The starting design is an antibody Fv with no confidently placed pose on its target, the sulfur carrier protein ThiS from Fodinibius. All structures and outcomes here are computed predictions, untested by experiment.

Target: MKLIVNGEQVKTETDTLEQLLHTFELEDAEKGVAVAVNDAVVTKDKWPDYQLDEQDRVEIIRATQGG

Starting design: VH: QVQLQESGPGLVKPSETLSLTCTVSGGSISEEFNYWGWIRQPPGKGLEWIGSISNRGTTYYNPSLKSRVTISVDTSKNQFSLKMNSMTAADTAVYYCARQDFIVFDDPDPQLSILFPYWGQGTLVTVSS VL: QSALTQPPSVSGAPGQRVAISCTGSSANVGAGYIVHWYQQLPRTAPKLLIYGNNRRSSGVPDRFSGSQSGTSASLVITGLQPEDEADYFCQSSRISTRTVVFGTGTKVTVL

Folding the sequences together gives this model.
Amino acid sequence: MKLIVNGEQVKTETDTLEQLLHTFELEDAEKGVAVAVNDAVVTKDKWPDYQLDEQDRVEIIRATQGG
Amino acid sequence: QVQLQESGPGLVKPSETLSLTCTVSGGSISEEFNYWGWIRQPPGKGLEWIGSISNRGTTYYNPSLKSRVTISVDTSKNQFSLKMNSMTAADTAVYYCARQDFIVFDDPDPQLSILFPYWGQGTLVTVSS
Amino acid sequence: QSALTQPPSVSGAPGQRVAISCTGSSANVGAGYIVHWYQQLPRTAPKLLIYGNNRRSSGVPDRFSGSQSGTSASLVITGLQPEDEADYFCQSSRISTRTVVFGTGTKVTVL
């Protein structure tokens, strides 16, 4: 599967957003990390079940919580 | 607390290339998922975002300037830089570097936005023969 | 055109209320409903004043407030003080293109 992660093309064998984030060592380690897929924020509780598709745009960022 | 300081020449001749550097202190430019930006302000006028760069070197540019702008990072010096080709009198401005942050809102739907909580003091660049 | 539209200037006497509008001039970028505001005192860098439409940055007095409705945002200063004389800029963004747009700026004059 080919994805675009933070503007860079990434080839991965992973199927879910949580699996992808494991490759960046992020699933348990980071406060204040937000993830968007195709410009829509995906909350942490949805990461395990979020299925990625070919050419999905994934943004992994530090973010403050606004409300 | 993160501090940013611009450095570079205050005078550039028309058609030449501007080169500015921003030195970051009180934090590391190589910290993951952080972005760093350049913003300019012509005297007596408004602010214009030039572009931004991630700690990994991924760049995003203002479409109106993209053809002549290059932003880069040097993590070993804790710096990021701006090059702008083909300078004209219209490019005379105060140039700021800034840390680009993101903010997320969950209600009613999750949304992301970009903001700039920390700015350098700015450096005036004059384009003059 | 990619700038957010602001009035060039507003003025008020000390203690009065002034409001600064910020309206999208481009349907794609300026129509953002998440707006931030910056205060720029004379000869200084801009300083984040209001973020996320209505949240005050640390140290900002509660006489500054922000709101957003539709394609327009507003910064309100109540109890206007002489030190509020500055330029004020709104700013929005679009994550899909990482585009950042500033408003045209408003000079606040205290009479």
């Amino acid at each position: 599967m080919k994805l675009i992660v933070n503007g860079e093309q990434v080839k991965t064998e992973t199927d879910t957003l949580e699996q992808l984030l494991h490759t960046f060592e992020l699933e348990d380690a980071e406060k204040g990390v937000a993830v968007a897929v195709n410009d829509a924020v995906v909350t942490k509780d949805k990461w395990p079940d979020y299925q990625l598709d070919e050419q999905d745009r994934v943004e992994i960022i530090r973010a403050t919580q606004g409300g | 607390q993160v501090q940013l300081q611009e450095s570079g020449p205050g005078l550039v001749k028309p058609s030449e290339t501007l080169s500015l550097t921003c030195t970051v202190s009180g934090g590391s430019i190589s910290e993951e998922f952080n972005y760093w930006g350049w913003i300019r302000q012509p005297p007596g006028k408004g602010l214009e975002w030039i572009g931004s760069i991630s700690n990994r070197g991924t760049t995003y540019y203002n479409p109106s300037l993209k053809s002549r702008v290059t932003i880069s990072v040097d993590t070993s010096k804790n710096q990021f830089s701006l090059k702008m080709n083909s300078m004209t009198a219209a490019d005379t401005a105060v140039y700021y570097c800034a840390r680009q942050d993101f903010i997320v809102f969950d209600d009613p739907d999750p949304q992301l936005s970009i903001l700039f909580p920390y700015w350098g003091q700015g450096t005036l660049v004059t384009v003059s023969s | 055109q990619s700038a957010l539209t602001q009035p060039p200037s507003v003025s008020g006497a000390p203690g009065q209320r002034v409001a600064i509008s910020c309206t999208g001039s481009s349907a794609n970028v300026g129509a953002g409903y998440i707006v931030h505001w910056y205060q720029q005192l004379p000869r200084t860098a801009p300083k984040l004043l209001i973020y996320g439409n209505n949240r005050r940055s640390s140290g900002v007095p509660d006489r500054f407030s922000g709101s957003q409705s539709g394609t327009s945002a507003s910064l309100v200063i109540t109890g206007l003080q002489p030190e509020d004389e500055a330029d004020y800029f709104c700013q929005s963004s679009r994550i899909s293109t990482r585009t950042v747009v500033f408003g045209t700026g408003t000079k606040v004059t205290v009479l």

HC and LC mark the binder's heavy and light chains, each numbered sequentially. Every mutant is built on and compared with the reference, the best design so far.

What happens with HC E32Y, HC F102R and LC R55Q, in CDR-H1, H3 and L2?

Prediction: The mutant is predicted to bind worse, so the start remains the reference. Neither has a reliable pose, leaving no contacts to explain the difference.

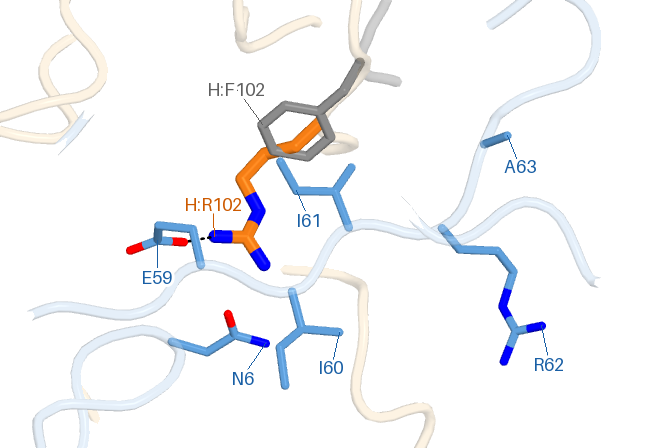
HC F102R is shown with the old side chain gray, the new one orange, and target N6 and E59 to A63 blue. Throughout, dashed lines are the polar contacts of just the one model drawn; only those that persist from model to model count as bonds in the text.

How do HC S54Y, HC V104I and LC I95F, in CDR-H2, H3 and L3, fare together?

Prediction: They come out far ahead, giving a new reference with a defined pose. HC Y54 hydrogen-bonds to and rests against target N6. HC I104 lies against target Q65 and pairs its backbone with target T64 and G66. LC F95 covers target A36, D39, V41 and I61, a mostly nonpolar patch that plausibly suits an aromatic ring. No single substitution can be credited.

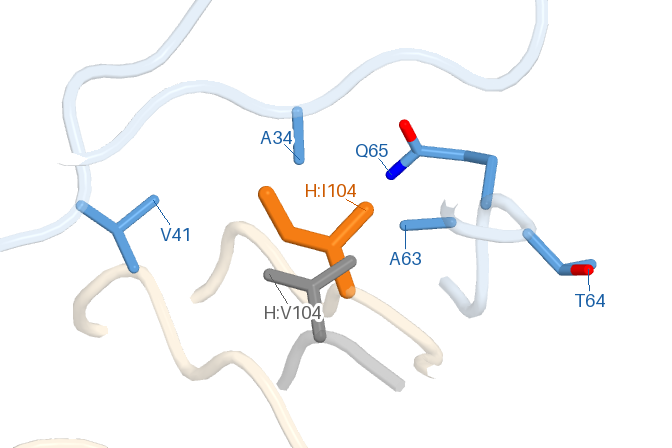
HC V104I is shown with target A34, V41 and A63 to Q65.

What about HC I103V and HC D106H in CDR-H3, with LC V29I in CDR-L1?

Prediction: The mutant comes out about level and is not kept. The shorter HC V103 only grazes target T64 to G66, where isoleucine packs. HC H106 retains the hydrogen bond to target Q65 but leaves target T43. LC position 29 makes no lasting contact either way.

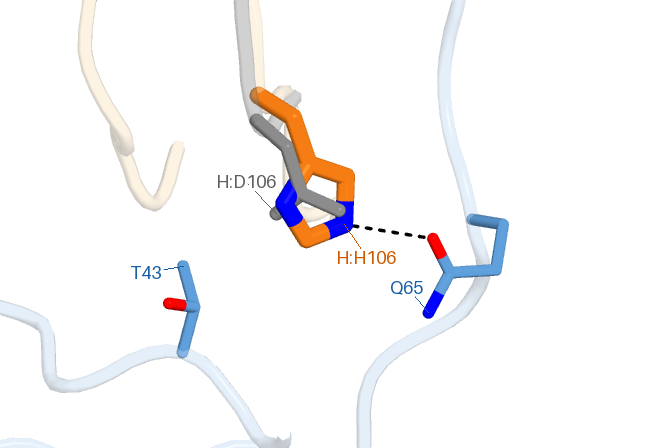
HC D106H appears beside target T43 and Q65.

What does HC I103V do alone?

Prediction: Modelled binding is about the same, and isoleucine stays. Packing on target T64 and G66 loosens again, while HC I104 gains contact with target A63. The extra carbon of HC I103 seems to matter little.

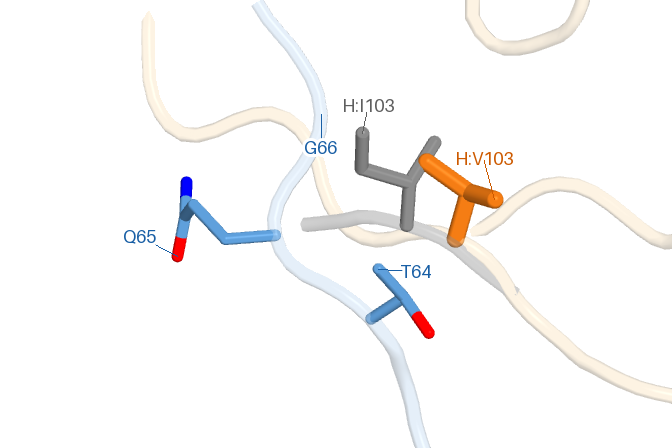
HC I103V appears with target T64, Q65 and G66.

And if the same position turns polar, with HC I103N?

Prediction: This mutant is predicted to bind worse and is dropped. Asparagine trades packing for hydrogen bonds to target T64 and Q65, while HC D106 and LC R55 both lose their bonds to target Q65. Since valine is tolerated, the site probably prefers a nonpolar side chain; the new bonds may not repay the cost of shedding water.

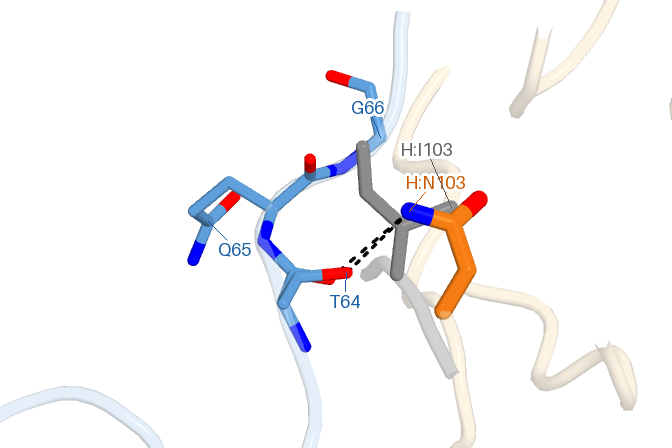
HC I103N is drawn with target T64, Q65 and G66.

How does LC Y33N, in CDR-L1, compare?

Prediction: It roughly ties with the reference, which stands. Neither side chain holds a contact with the target, which probably explains why the ring is dispensable.

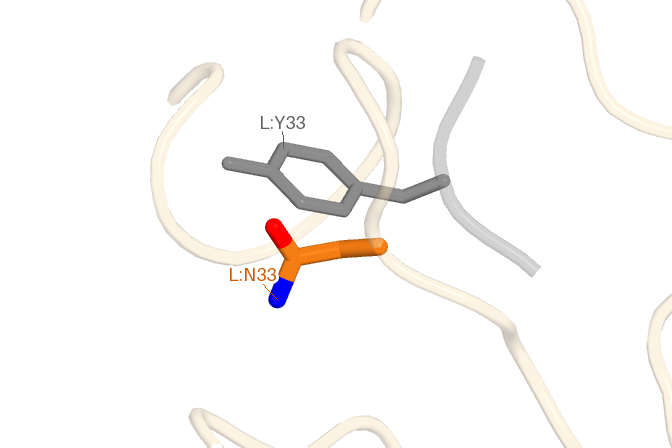
LC Y33N is shown with no target residue near enough to draw.

What follows from LC S96I in CDR-L3?

Prediction: Little changes in expected binding, so serine remains. Both residues merely brush target D39, whose charged side chain presumably offers little to a larger hydrophobic group.

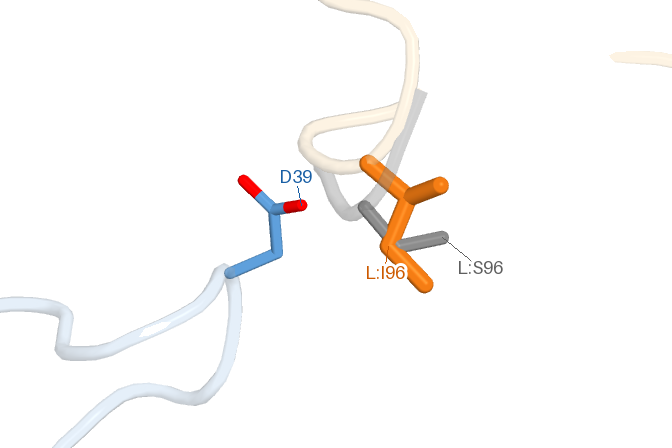
LC S96I appears next to target D39.

What is the effect of removing a hydroxyl in CDR-H1, with HC Y35F?

Prediction: The two designs come out about even, and tyrosine is retained. Tyrosine lightly touches target E59 and I61, whereas phenylalanine settles against I61. Packing lost elsewhere, at target T64 and D39, may offset that gain.

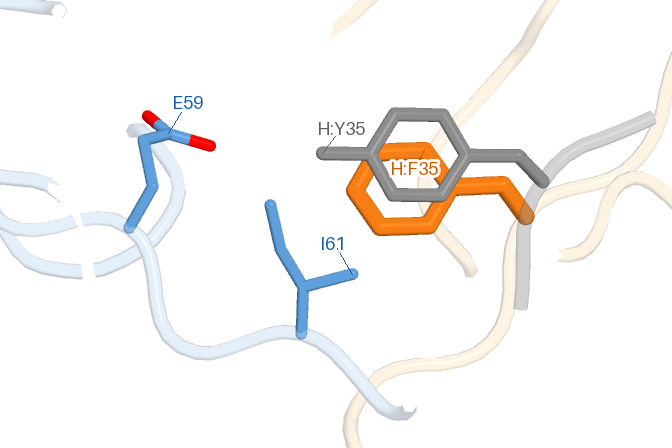
HC Y35F is shown with target E59 and I61.

Where does HC P110T, in CDR-H3, leave the design?

Prediction: It is predicted to bind about as well, and the reference holds. Threonine sits against target V41 and T43 as proline does, suggesting that another compact side chain can fill this spot.

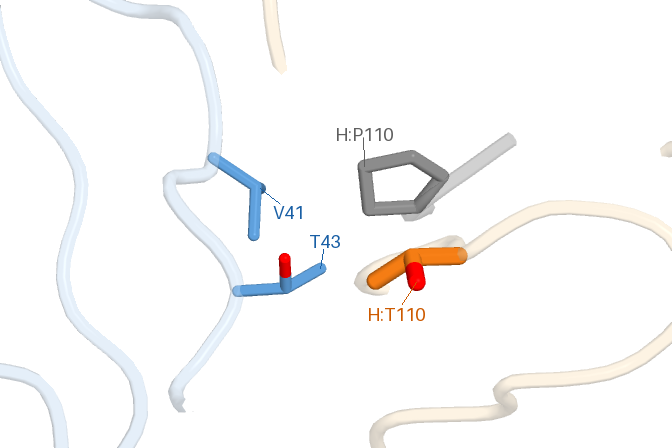
HC P110T is drawn beside target V41 and T43.

What happens when HC Y60S shortens a CDR-H2 side chain?

Prediction: The result is roughly a draw, and the substitution is set aside. Serine gives up tyrosine's hydrogen bond to target E59, but HC T58 gains one to the backbone of target N6, perhaps compensating.

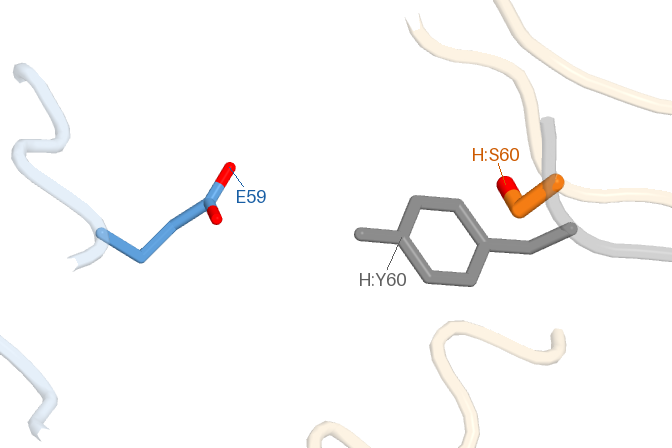
HC Y60S appears with target E59.

How does LC T97P, in CDR-L3, fare?

Prediction: It is predicted to bind far better and becomes the reference. The contacts do not explain this, as neither residue steadily touches the target. HC Y35 gains packing on target I61, yet HC Y54 loses its hydrogen bond to target N6, and LC R98 its salt bridge with target D39. Proline restricts the backbone, so it may hold the loop bearing LC F95 in a useful shape.

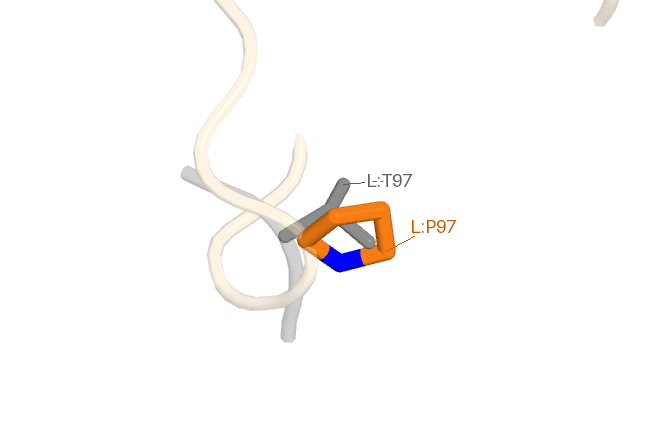
LC T97P is shown without target residues, none being close enough.

What does a negative charge in CDR-H2, from HC Y54D, do?

Prediction: The mutant comes out about level, so tyrosine stays. Aspartate only skims target N6, where the ring packs, but HC F33 picks up contacts with target N6 and F24. The ring therefore seems replaceable in this reference.

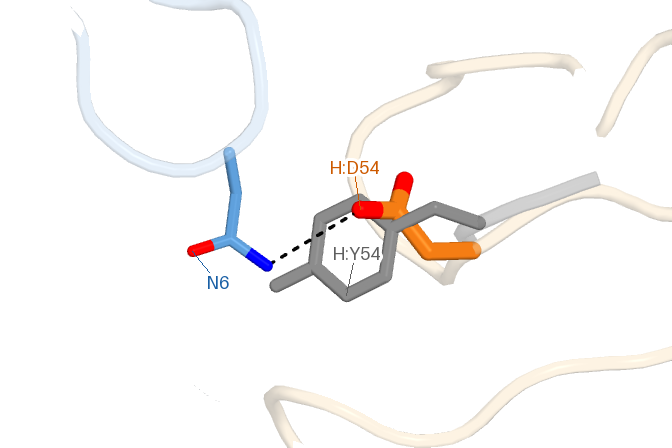
HC Y54D is drawn next to target N6.

What results from combining HC Y60W, HC I104F and LC F95T?

Prediction: The combination falls far behind and is discarded. HC W60 loses the hydrogen bond to target E59, while HC F104 keeps its backbone pairing and reaches target V41. LC T95 abandons target A36 and I61, and HC F33 loses its hold on target L26, I61 and the R62 backbone. Uncovering the nonpolar patch is a plausible cause, though no substitution is isolated.

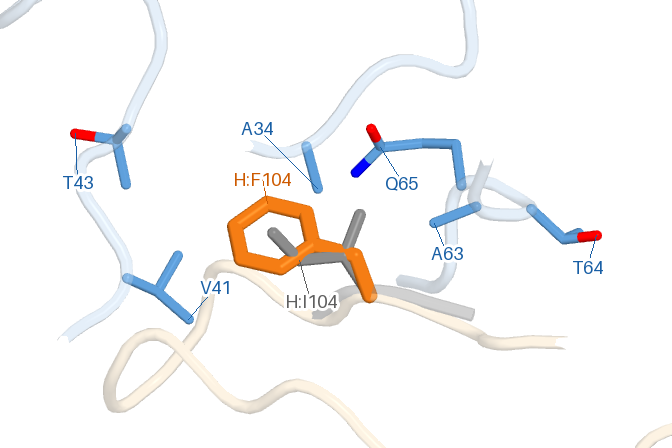
HC I104F appears among target A34, V41, T43 and A63 to Q65.

How about HC Y54D with HC I104L and LC R55K?

Prediction: Computed binding hardly shifts, and none is carried forward. HC D54 again skims target N6. HC L104 stops packing on target Q65 but preserves the backbone bonds to target T64 and G66. LC K55 lacks arginine's bonds to the backbone of target Q65 and G66. The surviving backbone pairing may be enough to secure the target's tail.

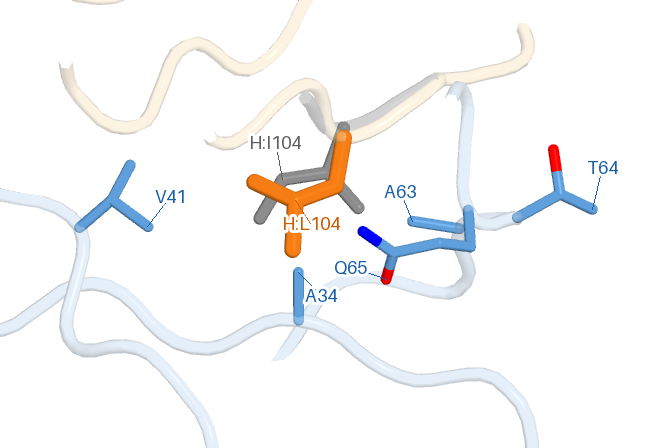
HC I104L is shown with target A34, V41 and A63 to Q65.

What is the effect of HC F102P in CDR-H3?

Prediction: The mutant is predicted to bind far worse, so phenylalanine remains. HC F102 lies against target I61 and A63 and bonds backbone to backbone with target T64; proline keeps only the I61 contact. HC F33 also loses its backbone bond to target R62. Proline has no amide hydrogen and fits poorly in paired strands, which probably disrupts this pairing.

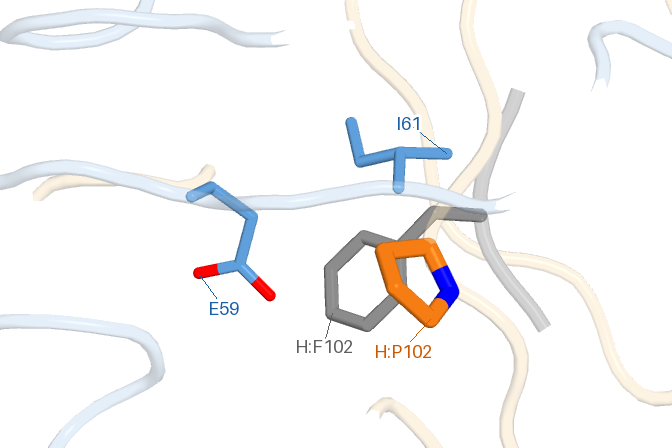
HC F102P is shown near target E59 and I61, with the old binder laid onto the new pose.

How do HC Y60W, HC F102W and, in CDR-L3, LC R98Y perform together?

Prediction: They come out behind and are not adopted. HC W102 preserves phenylalanine's contacts. HC W60 packs against target E59 instead of hydrogen-bonding to it, and LC Y98 loses arginine's salt bridge to the same glutamate. Removing that charge partner may be the cost, despite a new bond from HC T58, but the three effects cannot be separated.

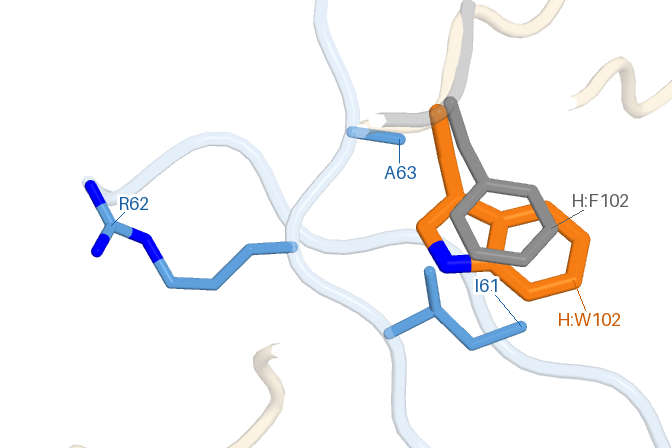
HC F102W appears with target I61, R62 and A63.

What does LC R55K do by itself?

Prediction: Modelled binding is essentially unchanged, and arginine stays. Lysine still packs against target G66 and bonds to its backbone, losing only the bond to target Q65. Either long, positive side chain appears to serve.

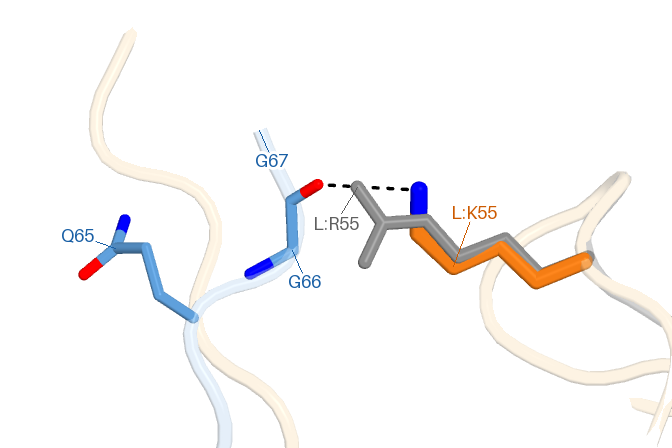
LC R55K is drawn with target Q65, G66 and G67.

The best design carries HC S54Y, HC V104I, LC I95F and LC T97P. It has a confident modelled interface and is predicted to bind far better than the start.

Final design: VH: QVQLQESGPGLVKPSETLSLTCTVSGGSISEEFNYWGWIRQPPGKGLEWIGSIYNRGTTYYNPSLKSRVTISVDTSKNQFSLKMNSMTAADTAVYYCARQDFIIFDDPDPQLSILFPYWGQGTLVTVSS VL: QSALTQPPSVSGAPGQRVAISCTGSSANVGAGYIVHWYQQLPRTAPKLLIYGNNRRSSGVPDRFSGSQSGTSASLVITGLQPEDEADYFCQSSRFSPRTVVFGTGTKVTVL

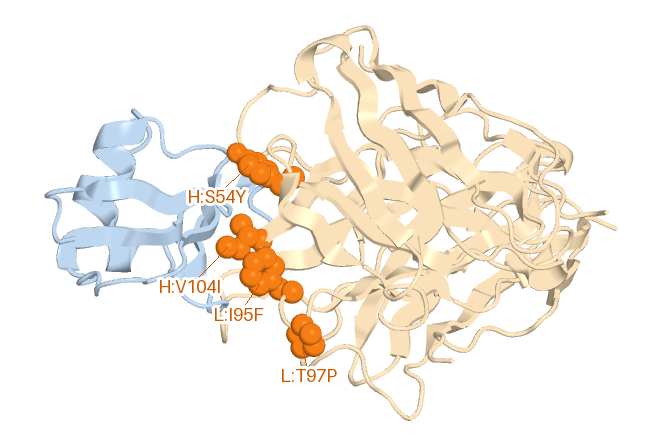
The whole final complex shows the target in pale blue, the binder in pale orange, and side chains differing from the start as orange spheres.

Against this target, the predictions favor a CDR-H3 that runs along the tail, with HC F102, I104 and D106 pairing backbones with target T64, G66 and G67. HC position 103 suits a nonpolar residue, isoleucine or valine. They also favor aromatic rings around target I61, supplied by HC F33, HC Y35, HC F102 and LC F95, and a proline at LC position 97. The acidic target residues E8 and E59 meet HC R56 and LC R98, although neither arginine is tested alone. HC positions 35, 54, 60 and 110 and LC positions 33, 55 and 96 each tolerate the single substitution tried.

The predictions argue against proline at HC position 102 and asparagine at HC position 103. Less certainly, because the evidence comes from combinations, they disfavor a small polar residue at LC position 95, tryptophan at HC position 60, and losing the positive charge beside target E59.